Substitutions in a nanobody designed against a methyltransferase DNA binding domain protein

The target was Methylated-DNA-[protein]-cysteine S-methyltransferase DNA binding domain-containing protein.

Target sequence: MSPFTAKVIGIIRTIPPGKVMTYGQIASLAGSPRGARQVARILHSMSKKHKLPWHRVISSKGEISLKDDEQKMALQFEGVKVTNWSINLSQFQYHPDKNA

Starting nanobody (VHH) binder, numbered sequentially: QVQLVESGGGLVQPGGSLRLSCVASGFTVSSDDIDAMGWFRQAPGKEREGLSRIALSDPSDTSYSDSVKGRFTISRDNAKNTVYLQMNSLKPEDTAVYYCARRILYASSGKLTFYWGQGTQVTVSS

This is the structural model for those sequences.
Amino acid sequence: MSPFTAKVIGIIRTIPPGKVMTYGQIASLAGSPRGARQVARILHSMSKKHKLPWHRVISSKGEISLKDDEQKMALQFEGVKVTNWSINLSQFQYHPDKNA
Amino acid sequence: QVQLVESGGGLVQPGGSLRLSCVASGFTVSSDDIDAMGWFRQAPGKEREGLSRIALSDPSDTSYSDSVKGRFTISRDNAKNTVYLQMNSLKPEDTAVYYCARRILYASSGKLTFYWGQGTQVTVSS
């Protein structure tokens, strides 16, 4: 497992219930600000193995991709308001105090 | 054969309280599964809204929507497959059908599944 992949997994695990992070935000915190697509690939390949809260990761526009009902319900279950497949990032985006 | 059964709904005056119960039966889960129970509601003409959930591995791991935070409390019985929603300071806008839900990520298959109860009506009216 690469150091970048390990950092991405570690960051995603810290997202509290009821909060979200964006792909670009995670990539930047993991040391590669241009790595948002790589974060998405890590989520798709590693979420099952590592039991990641992948539902807490969304686009930089605050949108749930592909109108995913499972992601929407999982976020709503944690008290996140989802309107027209969008989430208010100013209310729900998690900002860790310091980079890992 | 898995089942979630809600109870405790009814008619109450504004400012009143109700306690909802949800009993889970027929589930086969392991300690490696990620497992939570909680509540949604749906009022006429509105989208279904998540209210609160509790992790079954850790009763301190709870979440609340802003609409109910401070008024509603989720809890579970350690000896039973039962989750409770204590609803205080009820308002007319809390009128809805309340659904118990369970979300399980099965470790063996990696499958994520939501299970739903039938719903119980809560009406807050003067």
């Amino acid at each position: 497992m690469s150091p970048f992949t390990a950092k991405v997994i570690g960051i995603i695990r810290t997202i509290p219930p009821g909060k979200v992070m964006t792909y670009g935000q995670i990539a930047s915190l993991a040391g590669s600000p241009r790595g948002a697509r790589q974060v998405a690939r890590i989520l798709h390949s590693m979420s099952k193995k590592h039991k990641l809260p992948w539902h807490r990761v969304i686009s930089s526009k605050g949108e749930i991709s592909l109108k995913d009902d499972e992601q929407k319900m999982a976020l709503q279950f944690e008290g996140v308001k989802v309107t027209n497949w969008s989430i208010n990032l100013s209310q729900f985006q998690y900002h860790p105090d310091k980079n890992a | 054969q898995v089942q979630l059964v809600e109870s405790g709904g009814g008619l109450v005056q504004p400012g009143g309280s109700l306690r909802l119960s949800c009993v889970a039966s027929g589930f086969t889960v392991s300690s490696d599964d990620i497992d939570a129970m909680g509540w949604f509601r749906q009022a006429p003409g509105k989208e279904r809204e998540g209210l609160s959930r509790i992790a079954l591995s850790d009763p301190s791991d709870t979440s609340y929507s802003d609409s109910v935070k401070g008024r509603f409390t989720i809890s579970r019985d350690n000896a039973k497959n039962t989750v409770y929603l204590q609803m205080n300071s009820l308002k007319p806008e809390d009128t809805a059908v309340y659904y118990c839900a369970r979300r399980i990520l099965y470790a063996s298959s990696g499958k994520l599944t939501f299970y739903w109860g039938q719903g119980t009506q809560v009406t807050v009216s003067s």

All structures and outcomes were computed, with each design judged by its predicted interface and not by experiment.

Design 1. Gly38Tyr replaced a CDR1 glycine that grazed target Phe77. Placed in the incumbent, here the starting design, it seemed strongly unfavorable to predicted binding and was not kept. No reliable binding mode emerged. A phenol ring may have been too large for a position that previously had no side chain.

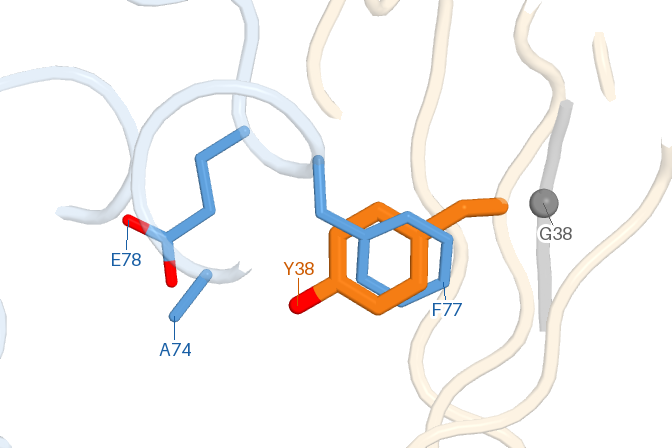
Gly38Tyr laid onto the earlier design's pose near target Ala74, Phe77 and Glu78, with the old residue gray, the new side chain orange and target residues blue. These views use one predicted model apiece and draw its polar contacts as dashes; the text follows the consensus of the predictions, so the two can differ.

Design 2. Arg53Phe removed a CDR2 arginine that rested against target Pro17 and Phe77, close to the like-charged target Arg56. In silico, affinity declined sharply relative to the incumbent, which stood. The binder could not be placed with confidence. Any relief of charge repulsion was apparently outweighed, perhaps by the loss of arginine's reach and flexibility.

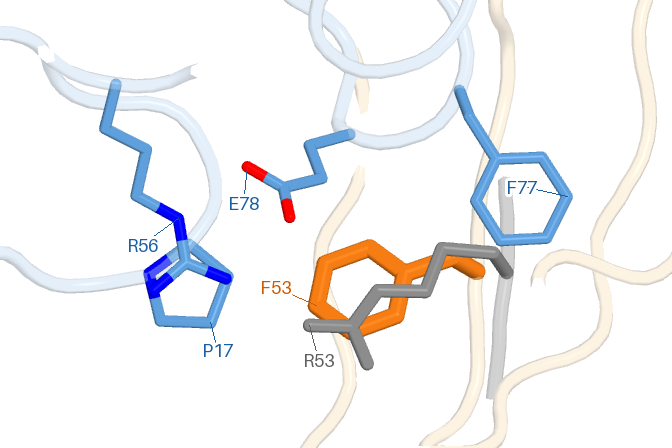
Arg53Phe with target Pro17, Arg56, Phe77 and Glu78.

Design 3. Arg103Trp and Leu112Glu were combined in CDR3. Arg103 had hydrogen-bonded to target His55 and lain against target Ala74 and Phe77, while Leu112 had brushed target Trp54 and Glu70. The predicted binding outlook was strongly negative, and both were dropped. The pose was uncertain. The indole may have crowded the interface, or the glutamate may have been repelled by target Glu70.

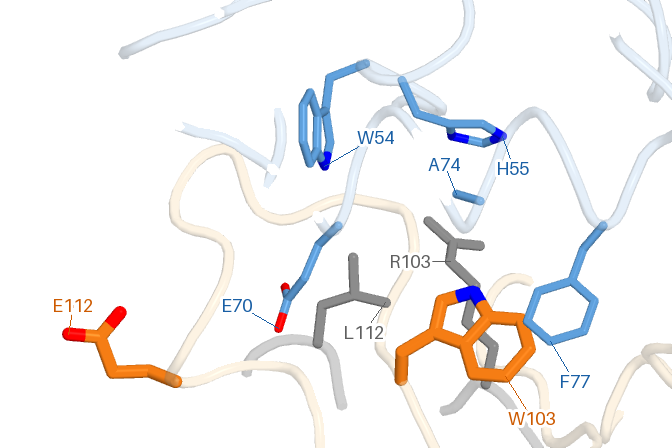
Arg103Trp and Leu112Glu with target Trp54, His55, Glu70, Ala74 and Phe77.

Design 4. Arg103Thr and Leu112His altered the same binder residues, the first facing target His55, Ala74 and Phe77, the second target Trp54 and Glu70. The model expected binding to fall steeply, and the incumbent remained. No dependable complex was obtained. Threonine may have been too short to cover the nonpolar surface that arginine reached, although the histidine could also have contributed.

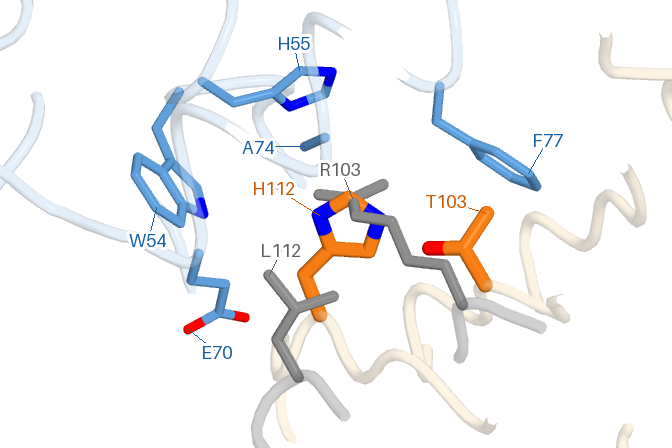
Arg103Thr and Leu112His with target Trp54, His55, Glu70, Ala74 and Phe77.

Design 5. Ala107Ile and Leu112Ile changed CDR3 residues with only glancing contacts, Ala107 to target Lys51 and Leu112 to target Trp54 and Glu70. The pair seemed inconsequential for predicted binding and was not adopted. Binder Ile107 settled against Lys51 and binder Ile112 against Trp54, so closer packing did not necessarily make a better design.

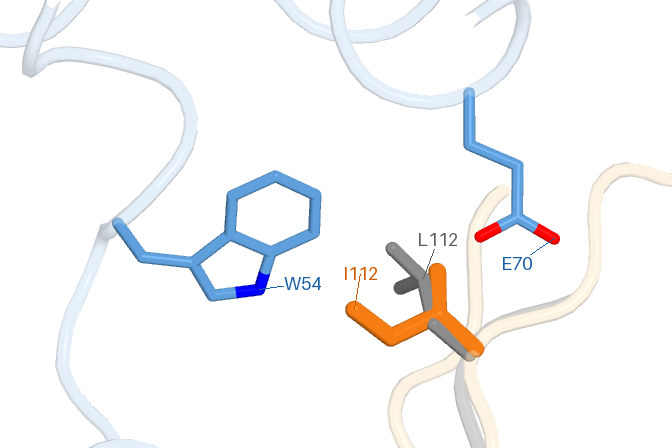
Leu112Ile with target Trp54 and Glu70.

Design 6. Ile34Arg in CDR1 accompanied Gly110Tyr in CDR3. Ile34 had leaned on target Lys51, and Gly110 had just reached target Lys48. In silico, affinity was on par with the incumbent, which was retained. Binder Arg34 hydrogen-bonded to the target backbone at Lys51 and Leu52 and met target His55. Binder Tyr110 bonded to the backbone of target Ser47 and Leu52 and lay across target Ser47, Lys48, Lys51 and Trp54. However, the backbone hydrogen bond from binder Asp32 to Lys51 disappeared. That loss, together with the cost of removing water from polar groups, may have offset the gains.

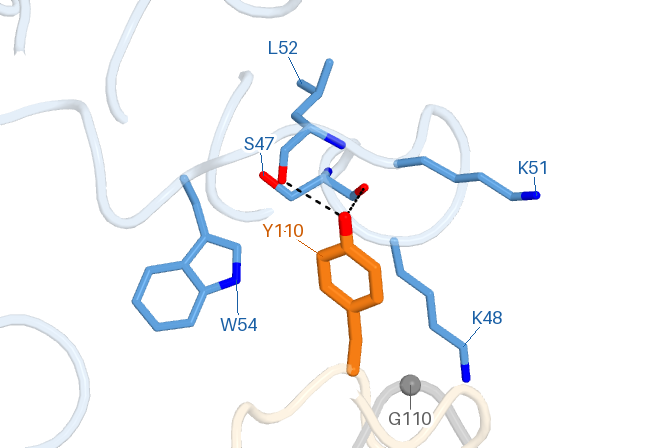
Gly110Tyr with target Ser47, Lys48, Lys51, Leu52 and Trp54.

Design 7. Met37Trp was paired with Arg53Ile. Met37, in CDR1, had lightly touched target Phe77, and binder Arg53 had contacted target Pro17 and Phe77 near Arg56. The computed binding outlook was much poorer, and neither was kept. No credible pose resulted. A second hydrophobic replacement for Arg53 had thus fared badly, though here the bulky tryptophan could equally have been responsible.

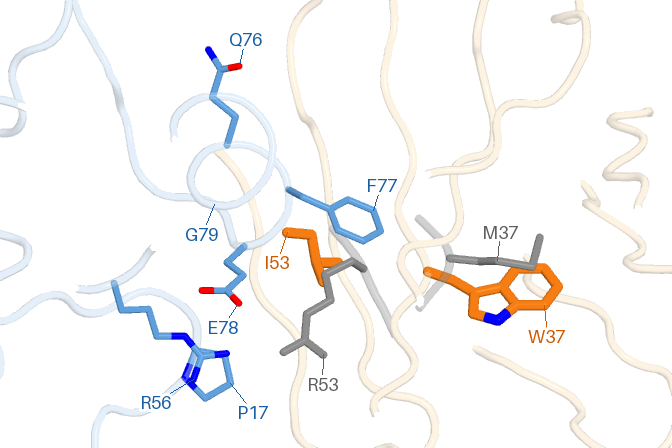
Arg53Ile and Met37Trp with target Pro17, Arg56, Gln76, Phe77, Glu78 and Gly79.

Design 8. Asp61Ile replaced a CDR2 aspartate at the margin of target Pro17. The model expected binding to drop far below that of the incumbent, which stayed. The binder's placement became unreliable, and so faint an original contact did not explain the loss.

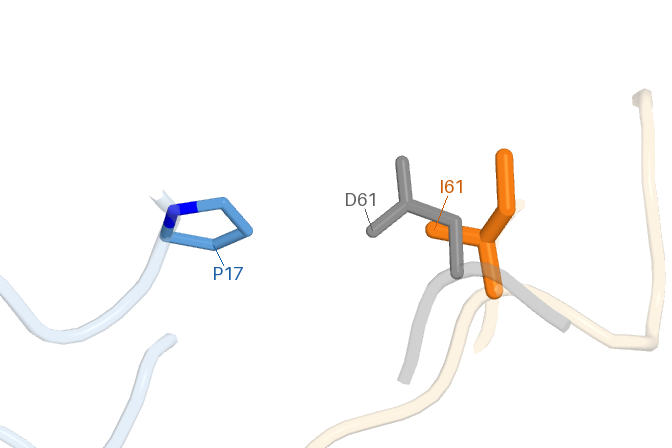
Asp61Ile with target Pro17.

Design 9. Asp61Val put a smaller branched side chain at the same binder position beside target Pro17. It seemed highly unfavorable to modelled binding and was discarded. Again no trustworthy pose appeared. Since isoleucine and valine behaved alike, the aspartate's charge or its influence on the shape of CDR2 may have mattered more than direct contact.

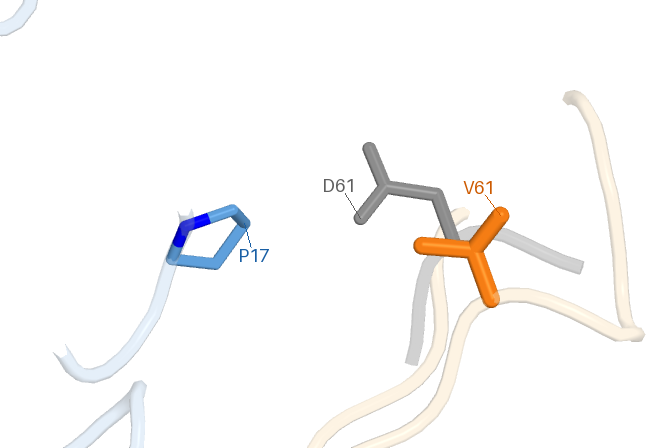
Asp61Val with target Pro17.

Design 10. Met37Phe in CDR1 and Ala101Phe in CDR3 replaced residues that each skimmed target Phe77. In silico, affinity declined greatly, leaving the incumbent in place. The complex was poorly defined. There may have been too little room for added rings around Phe77, but the two substitutions were not tested separately.

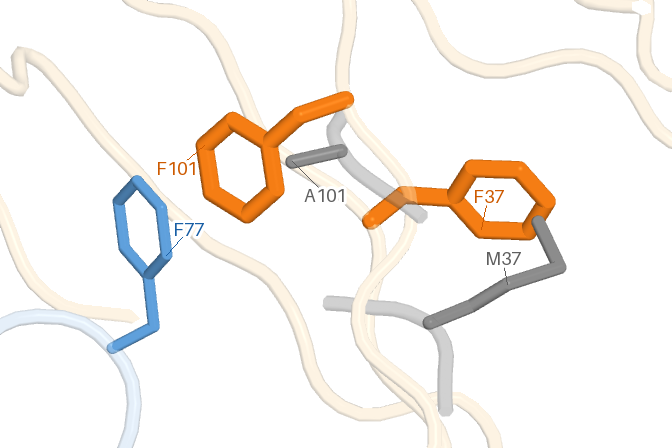
Ala101Phe and Met37Phe with target Phe77.

Design 11. Ile34Thr and Gly38Val were made together in CDR1, where Ile34 had rested on target Lys51 and Gly38 had bordered target Phe77. The predicted binding outlook was severely negative, and the pair was set aside. No convincing arrangement was found. Crowding by valine was a plausible cause, given design 1 and the tolerated change to Ile34 in design 6, but threonine could not be excluded.

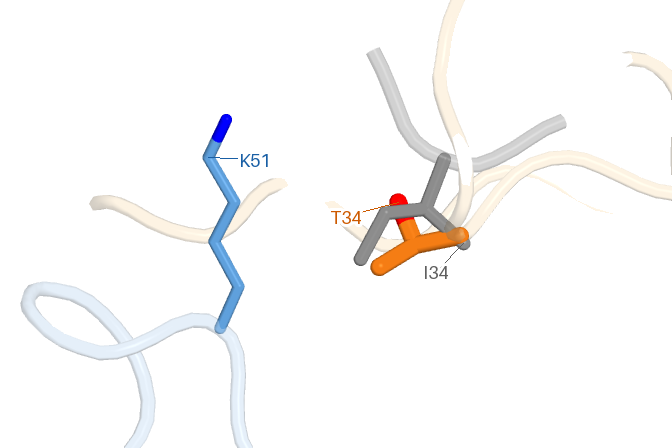
Ile34Thr laid onto the earlier design's pose, with target Lys51.

Design 12. Phe114Ile removed a CDR3 ring seated against target Met73, Ala74 and Phe77. The model expected binding to fall heavily, and the incumbent was unchanged. The new contacts could not be assigned reliably. Although hydrophobic, isoleucine probably could not cover this face of the target helix as a broad, flat ring did.

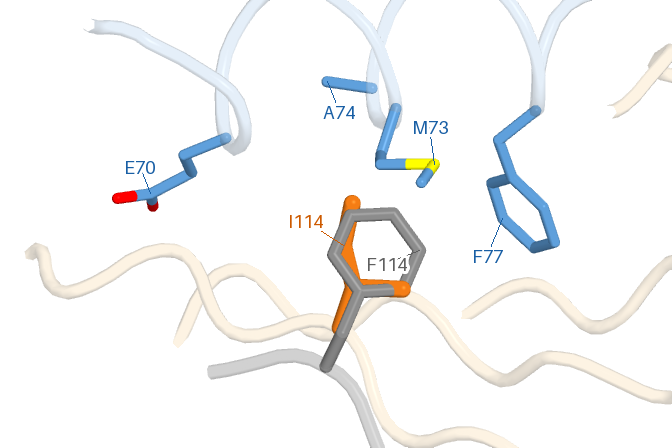
Phe114Ile with target Glu70, Met73, Ala74 and Phe77.

Design 13. Arg103Ser and Gly110Gln were combined in CDR3. Arg103 had engaged target His55, Ala74 and Phe77, and Gly110 had grazed target Lys48. Together they seemed very unfavorable to predicted binding and were not retained. The binding mode was unresolved. Because binder position 110 had accepted tyrosine in design 6, lost packing from the short serine was the likelier, though unproven, cause.

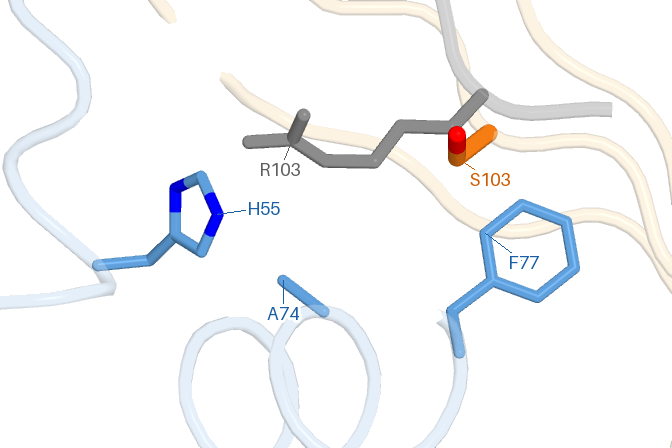
Arg103Ser with target His55, Ala74 and Phe77.

Design 14. Leu56Met was paired with Leu112Ile. Leu56, in CDR2, had no consistent target contact, and binder Leu112 had only brushed target Trp54 and Glu70. In silico, affinity improved over the incumbent, and both substitutions were carried forward. Binder Ile112 packed against Trp54, the backbone of binder Ser109 gained a hydrogen bond to target Lys48, and Met56 made no lasting contact. Branching nearer the backbone may have helped seat CDR3. However, Leu112Ile had brought no gain alongside Ala107Ile, and an indirect effect of Met56 remained possible, so neither substitution could be credited alone.

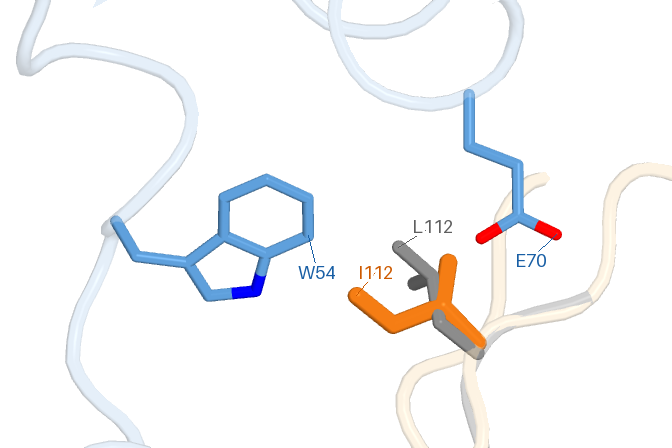
Leu112Ile with target Trp54 and Glu70.

Design 15. Phe114Val shortened the binder side chain that covered target Met73, Ala74 and Phe77. Against the new incumbent, the computed binding outlook was far worse, and phenylalanine was kept. No reliable pose was obtained. With design 12, this suggested that a small branched side chain could not supply the packing of the ring.

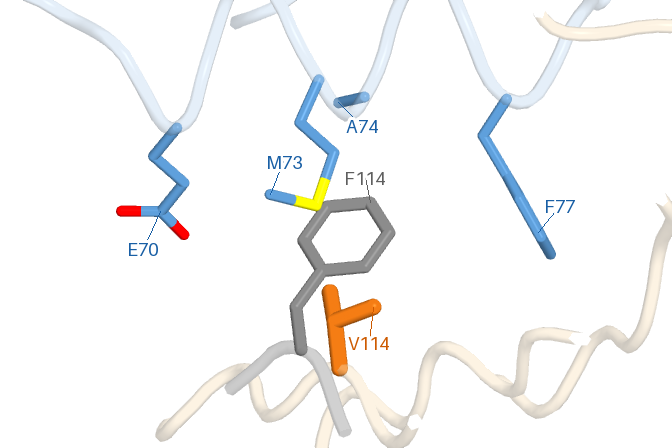
Phe114Val with target Glu70, Met73, Ala74 and Phe77.

Design 16. Asp32Asn neutralized a CDR1 residue whose backbone hydrogen-bonded to target Lys51. The model expected binding to hold, and the substitution was not adopted. Binder Asn32 made the same bond, presumably because a main-chain interaction depended little on side-chain charge.

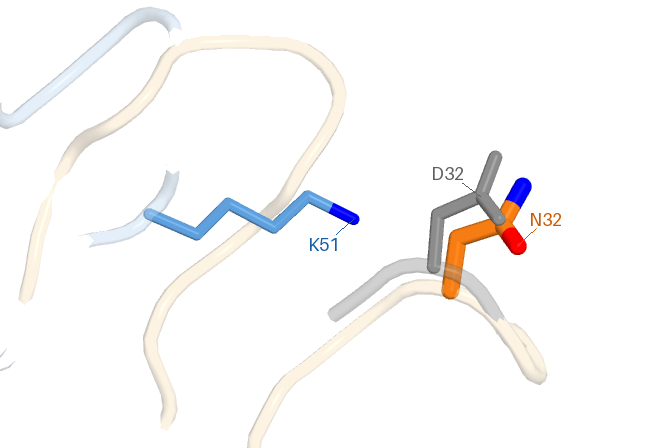
Asp32Asn with target Lys51.

Design 17. Arg103Met replaced the CDR3 arginine, which in this incumbent lay against target Ala74 and Phe77 without its earlier bond to target His55. It seemed strongly favorable to predicted binding, and the variant became the incumbent. Binder Met103 kept the packing on Ala74 and Phe77. Elsewhere, binder Ile34 gained contact with target Pro53, and binder Phe40 with target Met73. The backbone hydrogen bond to target Lys51 moved from binder Asp32 to Ser31, and that from binder Ser109 to target Lys48 was lost. Methionine probably preserved arginine's flexible reach without holding a charge against a nonpolar patch. This fitted the poor results with short threonine and serine and bulky tryptophan, although each of those had accompanied another substitution.

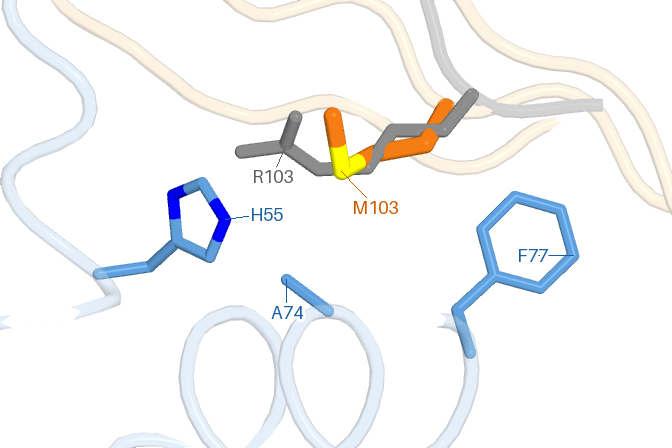
Arg103Met with target His55, Ala74 and Phe77.

Design 17, carrying Leu56Met, Arg103Met and Leu112Ile, was the best overall and was predicted to bind far better than the start.

Final sequence: QVQLVESGGGLVQPGGSLRLSCVASGFTVSSDDIDAMGWFRQAPGKEREGLSRIAMSDPSDTSYSDSVKGRFTISRDNAKNTVYLQMNSLKPEDTAVYYCARMILYASSGKITFYWGQGTQVTVSS

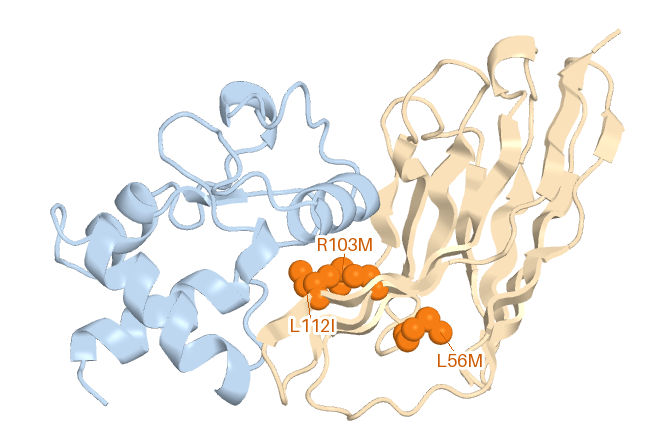
The whole final complex, with the target pale blue, the binder pale orange and the side chains that differ from the start as orange spheres.

The predictions favored a closely fitted, largely nonpolar surface over the target helix bearing Met73, Ala74 and Phe77. On the binder, this meant a long, flexible, uncharged methionine at 103 and an aromatic ring at 114, supported by Ala101 and framework Phe40 and Trp116. They also favored keeping binder Arg53, which lay against target Pro17, Phe77 and Glu78 despite nearby Arg56, as well as Gly38 and Asp61, whose slight contacts understated their importance.

Around this core, the best design placed binder Ile112 against target Trp54, His55 and Glu70, with binder Leu105 and the Gly110 backbone also engaging Trp54. Binder Ser31 and Ile34 met target Lys51, while framework Ser63 and Asp66 reached target Glu78 and Gln91, respectively. The designs that added larger side chains around Lys51 were tolerated but brought no predicted gain.

The predictions disfavored branched aliphatic residues at binder positions 61 and 114 and aromatic rings at 38 and 53. With less certainty, because the substitutions came in pairs, they also argued against added bulk at 37 and 101 and against short or very large side chains at 103.